# An antibody against a flavodoxin-like domain

How does an antibody grip a surface where greasy side chains lie among charges and glycine-rich loops? Burying a hydrophobic group is usually favorable, but burying a polar one costs water contacts that must be replaced. That is the problem posed by this site on a flavodoxin-like domain-containing protein from an Omnitrophica bacterium.

Target sequence: MKVAIVFYSFSGNTEKAVLFLKNFFLRKNIPVEVFRLKPVKEETSFFRHGMQAFLKEAPPILEINYDLDSYDLVVFASPVWAFTISPALRSYLRKVKNLARKKIVCFLTFGSGVGAKKALRELESILKSKKAEIIFSKSLAGSKVENKSYLEESFRDLTKLF

Starting antibody Fv: VH: QVQLVQSGGEVKKPGASVKVSCKASGYNIDESFLSWVRQAPGQGLEWMGWIVPVLGRTNYEQKFQGRVTMTTDTSTGTAYMELRSLTSDDTAVYYCARAASPDDPFALVLALDVWGQGTTVTVSS VL: DIQLTQSPDSLAVSLGERATINCKSSQSLLYSDDGIYFLAWYQQKPGQPPKLLIYWASKRESGVPDRFSGSGSGTDFTLTISSLQAEDVAVYYCQQFLNYKRTFGGGTKVDIK

The two are predicted to dock like this:
């Protein structure tokens, strides 16, 4: 079994949850490769990030592998911005190849929780349109990602499969 | 104090153009989600379109598509709405208005919390 | 396109009494499953620009008196003034922002009886 984790993180909360899963797979002797999405132009303006997400923009991202055929399981993760996924993840998903019948895990991290369900359903819809098999889907509170018990509980339905 | 201050009233002939300015103070105009809204005498509010300057994006109501242009000048902190091919039906007060930002920077309110004072445009032959 | 129908067109209410204004949308304004509706209410007095009162159907804007409240869901929304004051004489507009376009209701004029 070989796992890919594809994610975007701005404040570090998504990255901390990704690290939890990476370490879980490593402890199970499952090879895991991590692909962090990076916009070509990363600005610090909260307003710009929110409007890019709201308007469903897919800005340029740094060169990365878009062919996931060699992986048995793919994880997609992003923060929730403006009721939707991050622009960087949207850019990746518009170009990604070979997701038909691929086993997918997806999760989003949220601040206040406003729009988290809408964002998760949107991500699920995008992945289903690519004929992927979603085996786990969840929204996580970004304020709790340093709490190991919270992450263990949040990912229990996934981790029990291994 | 966050304010939008608009240019003065104008009288125009049919077929002319008008360009209304909206100067932002107390915040950066580029970090705005601005709408233009007009109100004919004795009538309700009519949305004309919006602009997101930092992304270079506009969206015009269908009725104004092809006649309206919305722009900003970052160096002066000023937004502009130009309406061309005026008719008497364009006689109205024209407002610029900013979409509110919530306390959570990633959750959008999208209601219009700061309005300019309005610019009266009269189109008469 | 989403249409908003306000009722009544005008309303006369005694000082200190409750005023109720309705706004009906041609389709649901639910934006998010956590109960977010992109429906706002504005107050406009003669010769003044509109003033934001309520956003997300029920959230009061900062500085707006507690007597103003918004409620409703789906297609049916209500602005309530629990105890009408003299300074509340105005025209009230609902406004939606779904599908990247704004639509205003026709307005409801509130006067003192």
């Amino acid at each position: 079994m070989k796992v890919a984790i594809v994610f975007y993180s701005f404040s570090g909360n998504t990255e901390k949850a990704v690290l939890f899963l990476k370490n879980f797979f490593l402890r199970k002797n499952i090879p895991v490769e991590v692909f962090r999405l990076k916009p070509v132009k990363e600005e610090t303006s909260f307003f710009r990030h929110g409007m890019q997400a709201f308007l469903k923009e897919a800005p340029p991202i740094l060169e990365i592998n878009y062919d996931l055929d060699s992986y048995d399981l793919v994880v997609f993760a992003s923060p929730v911005w403006a009721f939707t996924i991050s622009p960087a993840l949207r850019s990746y998903l518009r170009k990604v190849k070979n997701l038909a019948r691929k086993k997918i895990v997806c999760f989003l991290t949220f601040g206040s929780g406003v729009g988290a369900k809408k964002a998760l359903r949107e991500l699920e819809s995008i992945l289903k349109s690519k004929k992927a098999e979603i085996i786990f889907s969840k929204s996580l509170a970004g304020s709790k990602v340093e709490n190991k018990s919270y992450l263990e509980e949040s990912f229990r339905d996934l981790t029990k499969l291994f | 104090q966050v304010q939008l201050v608009q240019s003065g009233g104008e009288v125009k002939k049919p077929g002319a153009s008008v360009k209304v300015s909206c100067k932002a103070s107390g915040y950066n105009i580029d970090e705005s989600f601005l709408s233009w809204v007009r109100q004919a005498p004795g009538q309700g509010l009519e949305w004309m379109g919006w602009i997101v300057p930092v992304l270079g994006r506009t969206n015009y109501e269908q009725k104004f598509q092809g006649r309206v242009t919305m722009t900003t000048d970052t160096s002066t902190g000023t937004a502009y709405m130009e309406l061309r091919s005026l008719t008497s039906d364009d006689t109205a007060v024209y407002y610029c208005a900013r979409a509110a930002s919530p306390d959570d920077p990633f959750a959008l309110v999208l209601a219009l919390d700061v309005w300019g004072q309005g610019t009266t445009v009269t189109v008469s032959s | 396109d989403i249409q908003l129908t306000q009722s009544p067109d005008s309303l006369a209410v005694s000082l200190g009494e409750r005023a109720t204004i309705n706004c009906k949308s041609s389709q649901s304004l639910l934006y998010s499953d956590d109960g977010i509706y992109f429906l706002a209410w504005y107050q406009q007095k003669p010769g003044q620009p509109p003033k934001l009162l309520i956003y997300w159907a029920s959230k009061r804007e900062s500085g707006v008196p507690d007597r103003f409240s918004g409620s409703g869901s789906g297609t049916d929304f209500t602005l309530t003034i629990s105890s009408l004051q003299a300074e509340d004489v105005a025209v009230y507009y609902c406004q939606q922002f779904l599908n990247y376009k704004r639509t205003f209701g026709g307005g409801t004029k509130v006067d003192i009886k």

All the complexes here are computer models, and every binding outcome is predicted from them rather than measured. H: and L: mark the antibody's heavy and light chains, each numbered sequentially, and residues without a prefix belong to the target. Each mutant is compared with the parent, the best design so far.

## The target's helices

What happens with H:L110Y/L:D33R? The mutant is predicted to bind far more weakly. In the parent, H:Leu110 of CDR-H3 rests on Phe54, while L:Asp33 of CDR-L1 lies against Lys117 and forms a salt bridge with Arg121. Arginine could be repelled there, and tyrosine could crowd Phe54, but the mutant yields no reliable pose in which to check either idea.

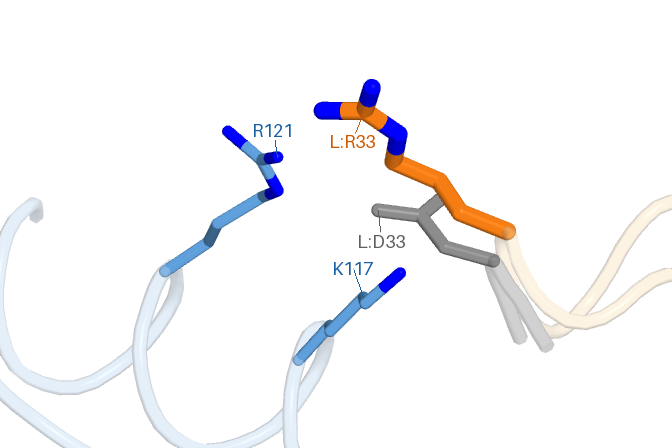
L:D33R beside Lys117 and Arg121, with the old side chain gray, the new one orange and target residues blue. Each close-up shows one of several predicted models, with close polar atoms joined by dashes; a bond that most other predictions lack is treated as absent in the text.

How does H:V54F, in CDR-H2, fare? Predicted binding is stronger, and this mutant becomes the parent. Valine reached only Arg48, whereas the ring spreads over Glu43, Phe47, Arg48, Met51 and Gln52, probably covering exposed helix surface that valine was too short to reach. H:Glu31 also gains a salt bridge to Arg48.

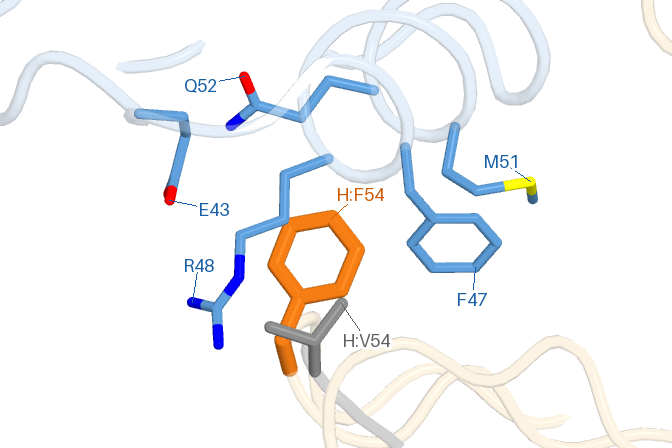
H:V54F with Glu43, Phe47, Arg48, Met51 and Gln52.

## The light chain and the edges of the site

Does L:I36V, in CDR-L1, make a difference? The modelled interaction is about as strong as before, so the parent stays. The shorter side chain keeps Phe83 but loses Val114, which L:Trp56 now touches, perhaps compensating.

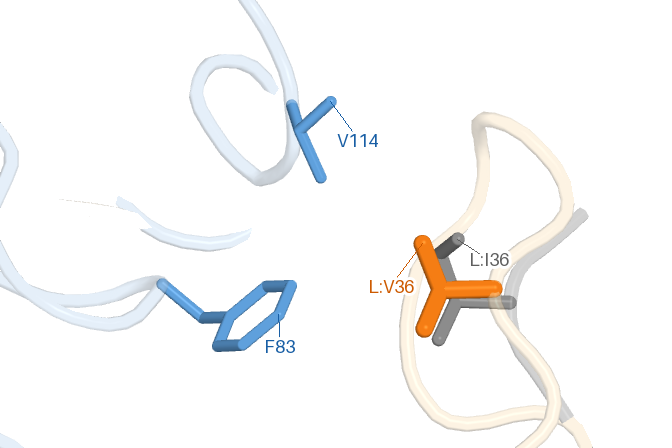
L:I36V with Phe83 and Val114.

What about H:F54V/L:L30E? This is a poorer predicted binder. H:Val54 again reaches only Arg48, while neither leucine nor glutamate at L:30 holds a steady contact. Losing the ring is the likelier cause, given the earlier valine comparison, though L:Tyr31 also loses its backbone hydrogen bond to Lys118.

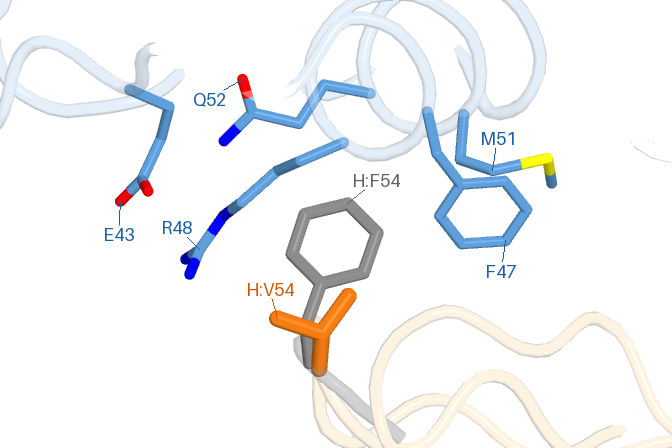
H:F54V with Glu43, Phe47, Arg48, Met51 and Gln52.

Where does H:S32V, in CDR-H1, leave us? Predicted binding is essentially unchanged, and the parent is retained. Serine and valine both merely graze Phe47, so the added hydrophobic surface seems to have little to bury itself against.

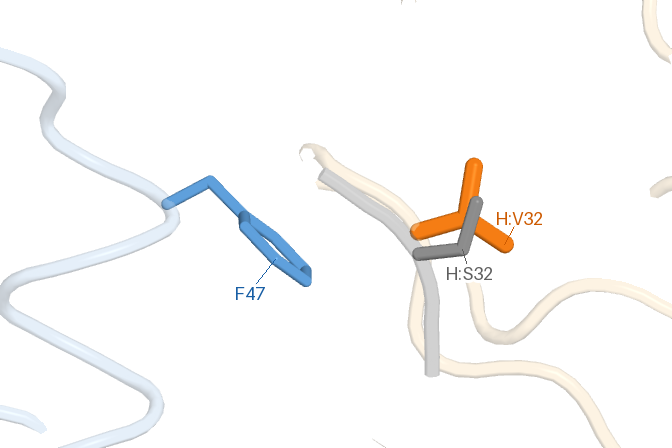
H:S32V next to Phe47.

And H:D103N, in CDR-H3? It brings no clear predicted gain or loss, and is set aside. The aspartate only brushed Phe46, and asparagine has no lasting target contact, suggesting that this charge matters little.

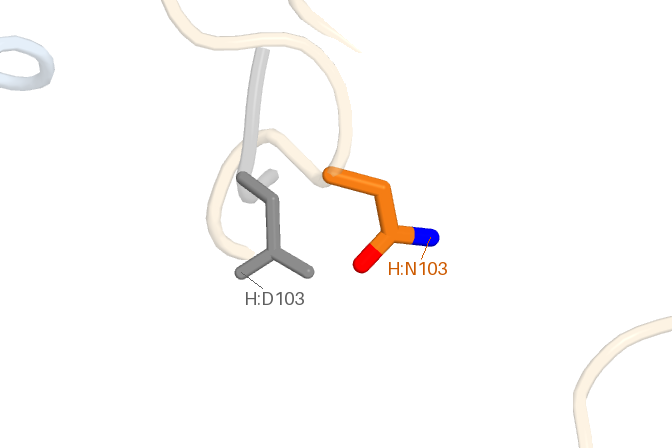
H:D103N, with no target residue near enough to draw.

## Around Met51, Phe54 and Phe83

What comes of H:L55F/L:F38M? The modelled interaction gets much weaker. H:Phe55 keeps leucine's contacts with Gln52 and Glu57 and adds Met51 and Leu55, but L:Met38 gives up the old ring's contact with Phe83. H:Phe33 and H:Phe54 also both leave Phe47. Either change could be responsible, and extra contacts at one position evidently need not improve the whole.

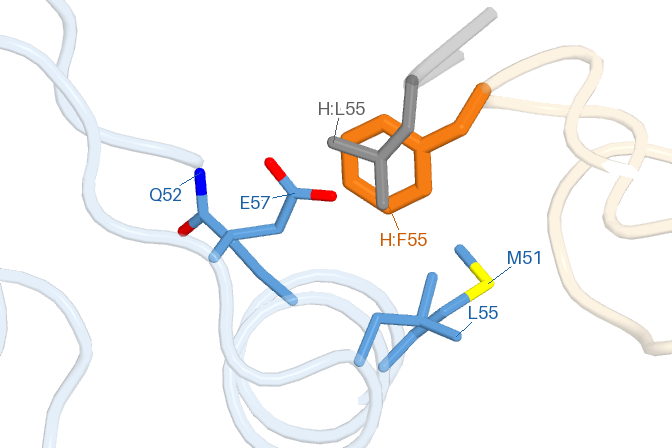
H:L55F with Met51, Gln52, Leu55 and Glu57.

Does H:S101G, in CDR-H3, shift anything? Predicted binding stays about level, so the parent stands. Serine was only skimming Phe47, and glycine makes no steady contact, so there was apparently little to lose.

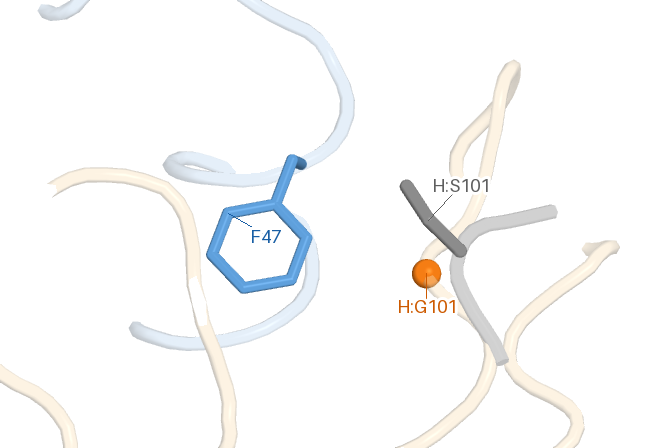
H:S101G near Phe47.

How about L:F97L, in CDR-L3? The result is a predicted loss. The ring lay against the target's Phe54, and leucine fails to hold that contact. L:Tyr100 also loses its hydrogen bond to the Phe54 backbone. Though both side chains are hydrophobic, the ring's reach probably matters, and it may help position the tyrosine.

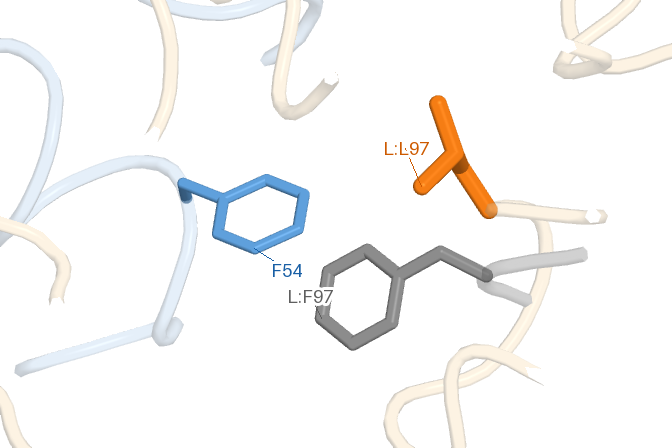
L:F97L beside the target's Phe54.

## The loops facing CDR-H3 and the neighboring helix

What does H:F106D do? The mutant is predicted to bind more tightly and becomes the parent. Phenylalanine sat against Val80, Trp81 and Gly111. Aspartate drops Trp81, adds Phe110, and hydrogen-bonds to the backbone of Gly111, Ser112 and Gly113 and to the Ser112 side chain. Its own backbone pairs with those of Ala82 and Phe83. Consecutive backbone NH groups can cradle an anion, which would explain how a carboxylate repays the cost of shedding water here.

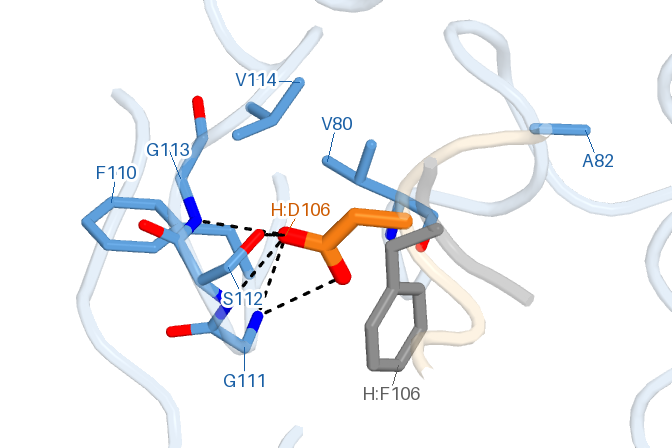
H:F106D with Val80, Ala82 and the stretch from Phe110 to Val114.

What should we expect from H:F54V/L:Y31D? Predicted binding is far weaker. H:Val54 retreats to Arg48, and despite a backbone hydrogen bond there, H:Glu31 loses its salt bridge to that arginine. In CDR-L1, L:Tyr31 touched Phe83 and Lys118 and made a backbone hydrogen bond with the lysine; aspartate keeps only the packing against Lys118. Losing both rings plausibly hurts, though their shares cannot be separated.

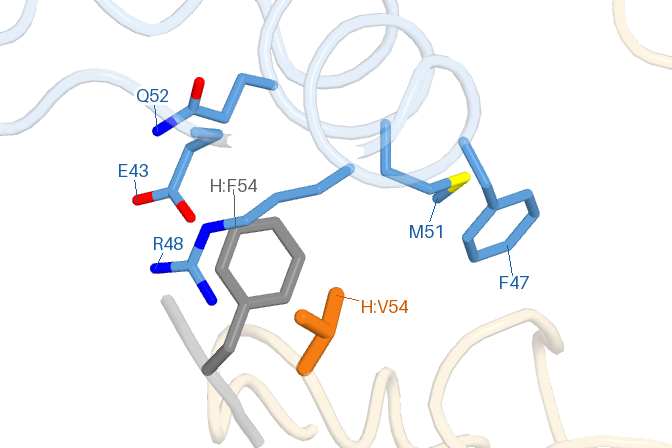
H:F54V with Glu43, Phe47, Arg48, Met51 and Gln52.

How does H:L55Y/H:D106H compare? It is a poorer predicted binder. H:Tyr55 keeps Glu57 but trades Met51 and Gln52 for Leu55. H:His106 keeps the backbone pairing with Ala82, yet abandons the glycine-rich loop for Phe46, His49 and Trp81, hydrogen-bonding to the latter two. These new bonds may not replace the carboxylate's, although the tyrosine could also be at fault.

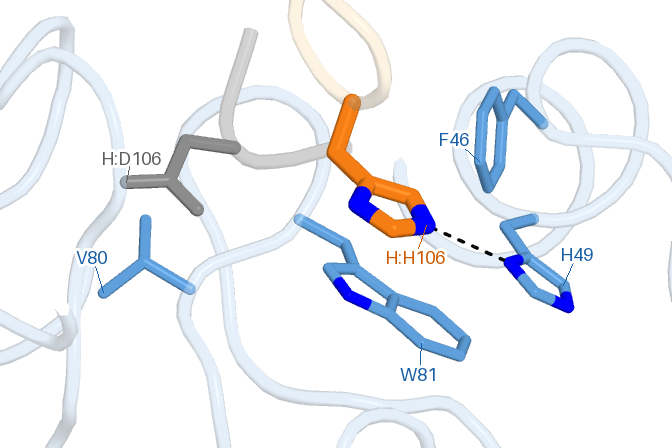
H:D106H with Phe46, His49, Val80 and Trp81, the old binder overlaid on the new pose.

And H:L55T/H:A107P? The modelled interaction gets weaker. Threonine loses leucine's contacts with Met51, Gln52 and Glu57, while proline only grazes Ser112 where alanine nestled against Phe83 and Val114. Threonine may be too short, and proline may distort the loop next to H:Asp106, but neither is tested alone.

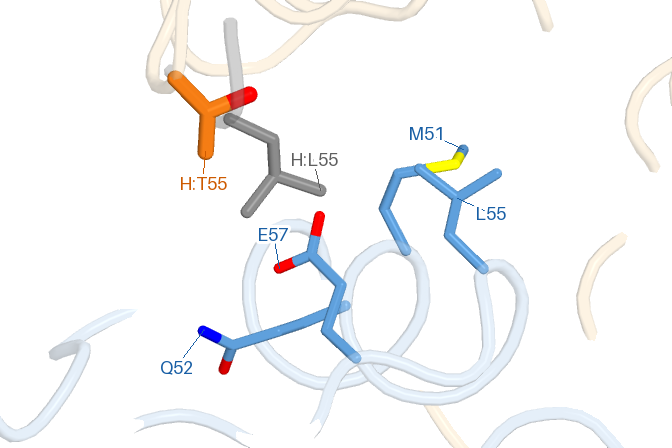
H:L55T with Met51, Gln52, Leu55 and Glu57.

## The helix face at Phe47, Met51 and Phe54

What follows from H:E31M/H:F54W? There is a large predicted loss. Methionine still touches Ser45 but lacks glutamate's hydrogen bond to it, its salt bridge to Arg48 and its contact with Phe47. Tryptophan keeps Phe47, Arg48 and Met51 while losing Glu43 and Gln52. The missing polar bonds, a poorer fit of the bigger ring, or both could account for this.

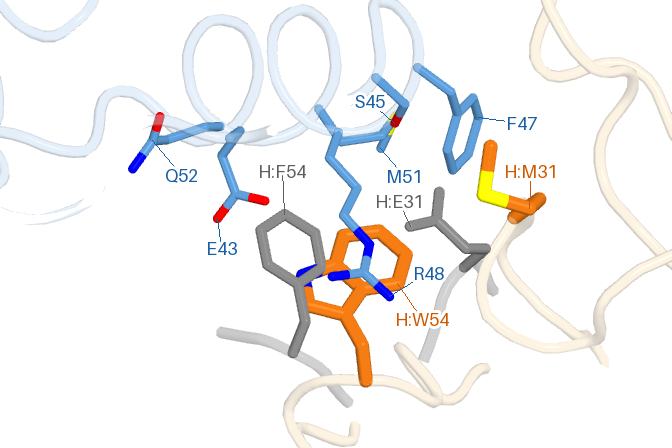
H:E31M/H:F54W with Glu43, Ser45, Phe47, Arg48, Met51 and Gln52.

What do we get from H:F33M/H:L108I? The mutant is predicted to bind more tightly and is carried forward. In CDR-H1, H:Met33 keeps Met51 and lets go of Phe47. In CDR-H3, H:Ile108 keeps Phe54 and Ala82 and exchanges Gly50 for Phe83, which L:Phe38 no longer touches. A better fit of hydrophobic shapes is possible, but the contacts do not clearly explain the gain or assign it to either change.

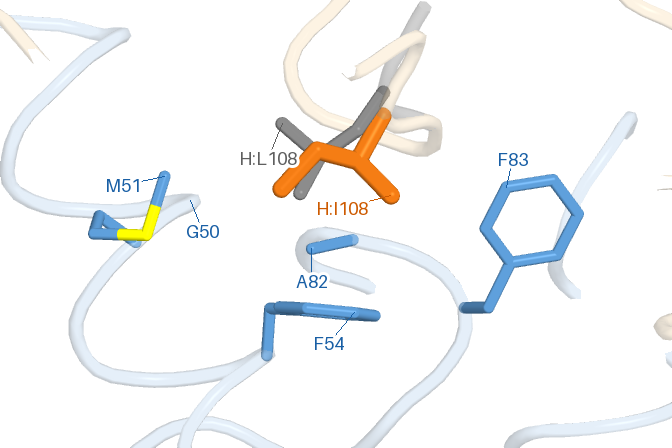
H:L108I with Gly50, Met51, Phe54, Ala82 and Phe83.

## What the target asks of a binder

That mutant is the best design overall. It carries H:F33M/H:V54F/H:F106D/H:L108I and is a far better predicted binder than the start, with a confidently modelled interface.

Final antibody Fv: VH: QVQLVQSGGEVKKPGASVKVSCKASGYNIDESMLSWVRQAPGQGLEWMGWIVPFLGRTNYEQKFQGRVTMTTDTSTGTAYMELRSLTSDDTAVYYCARAASPDDPDAIVLALDVWGQGTTVTVSS VL: DIQLTQSPDSLAVSLGERATINCKSSQSLLYSDDGIYFLAWYQQKPGQPPKLLIYWASKRESGVPDRFSGSGSGTDFTLTISSLQAEDVAVYYCQQFLNYKRTFGGGTKVDIK

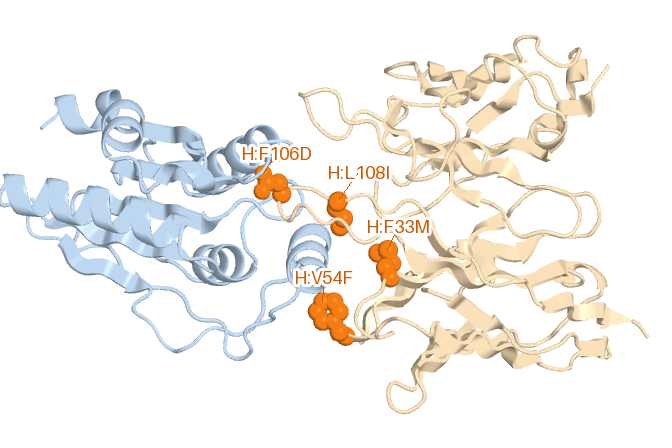
The final complex, with the target pale blue, the binder pale orange and side chains that differ from the start as orange spheres.

The predictions favor phenylalanine at H:54 to cover the helix around Phe47, Arg48 and Met51, aspartate at H:106 to meet the backbone from Gly111 to Gly113, and phenylalanine at L:97 against the target's Phe54. Each preference rests on a single change.

With less certainty, since the evidence comes from paired changes, they favor H:Met33 with H:Ile108, leucine at H:55 and H:110, alanine at H:107, and rings at L:31 and L:38. They also favor keeping the acids H:Glu31 and L:Asp33 opposite Arg48 and Arg121. The changes tried at H:32, H:101, H:103 and L:36 make little predicted difference.

What should be avoided? The models discourage shrinking H:Phe54 or L:Phe97 and, more tentatively, removing those acids or adding bulk at H:54, H:55 or H:110. They favor closely fitted hydrophobic side chains on the exposed helix, and a carboxylate where the target's backbone offers it hydrogen bonds.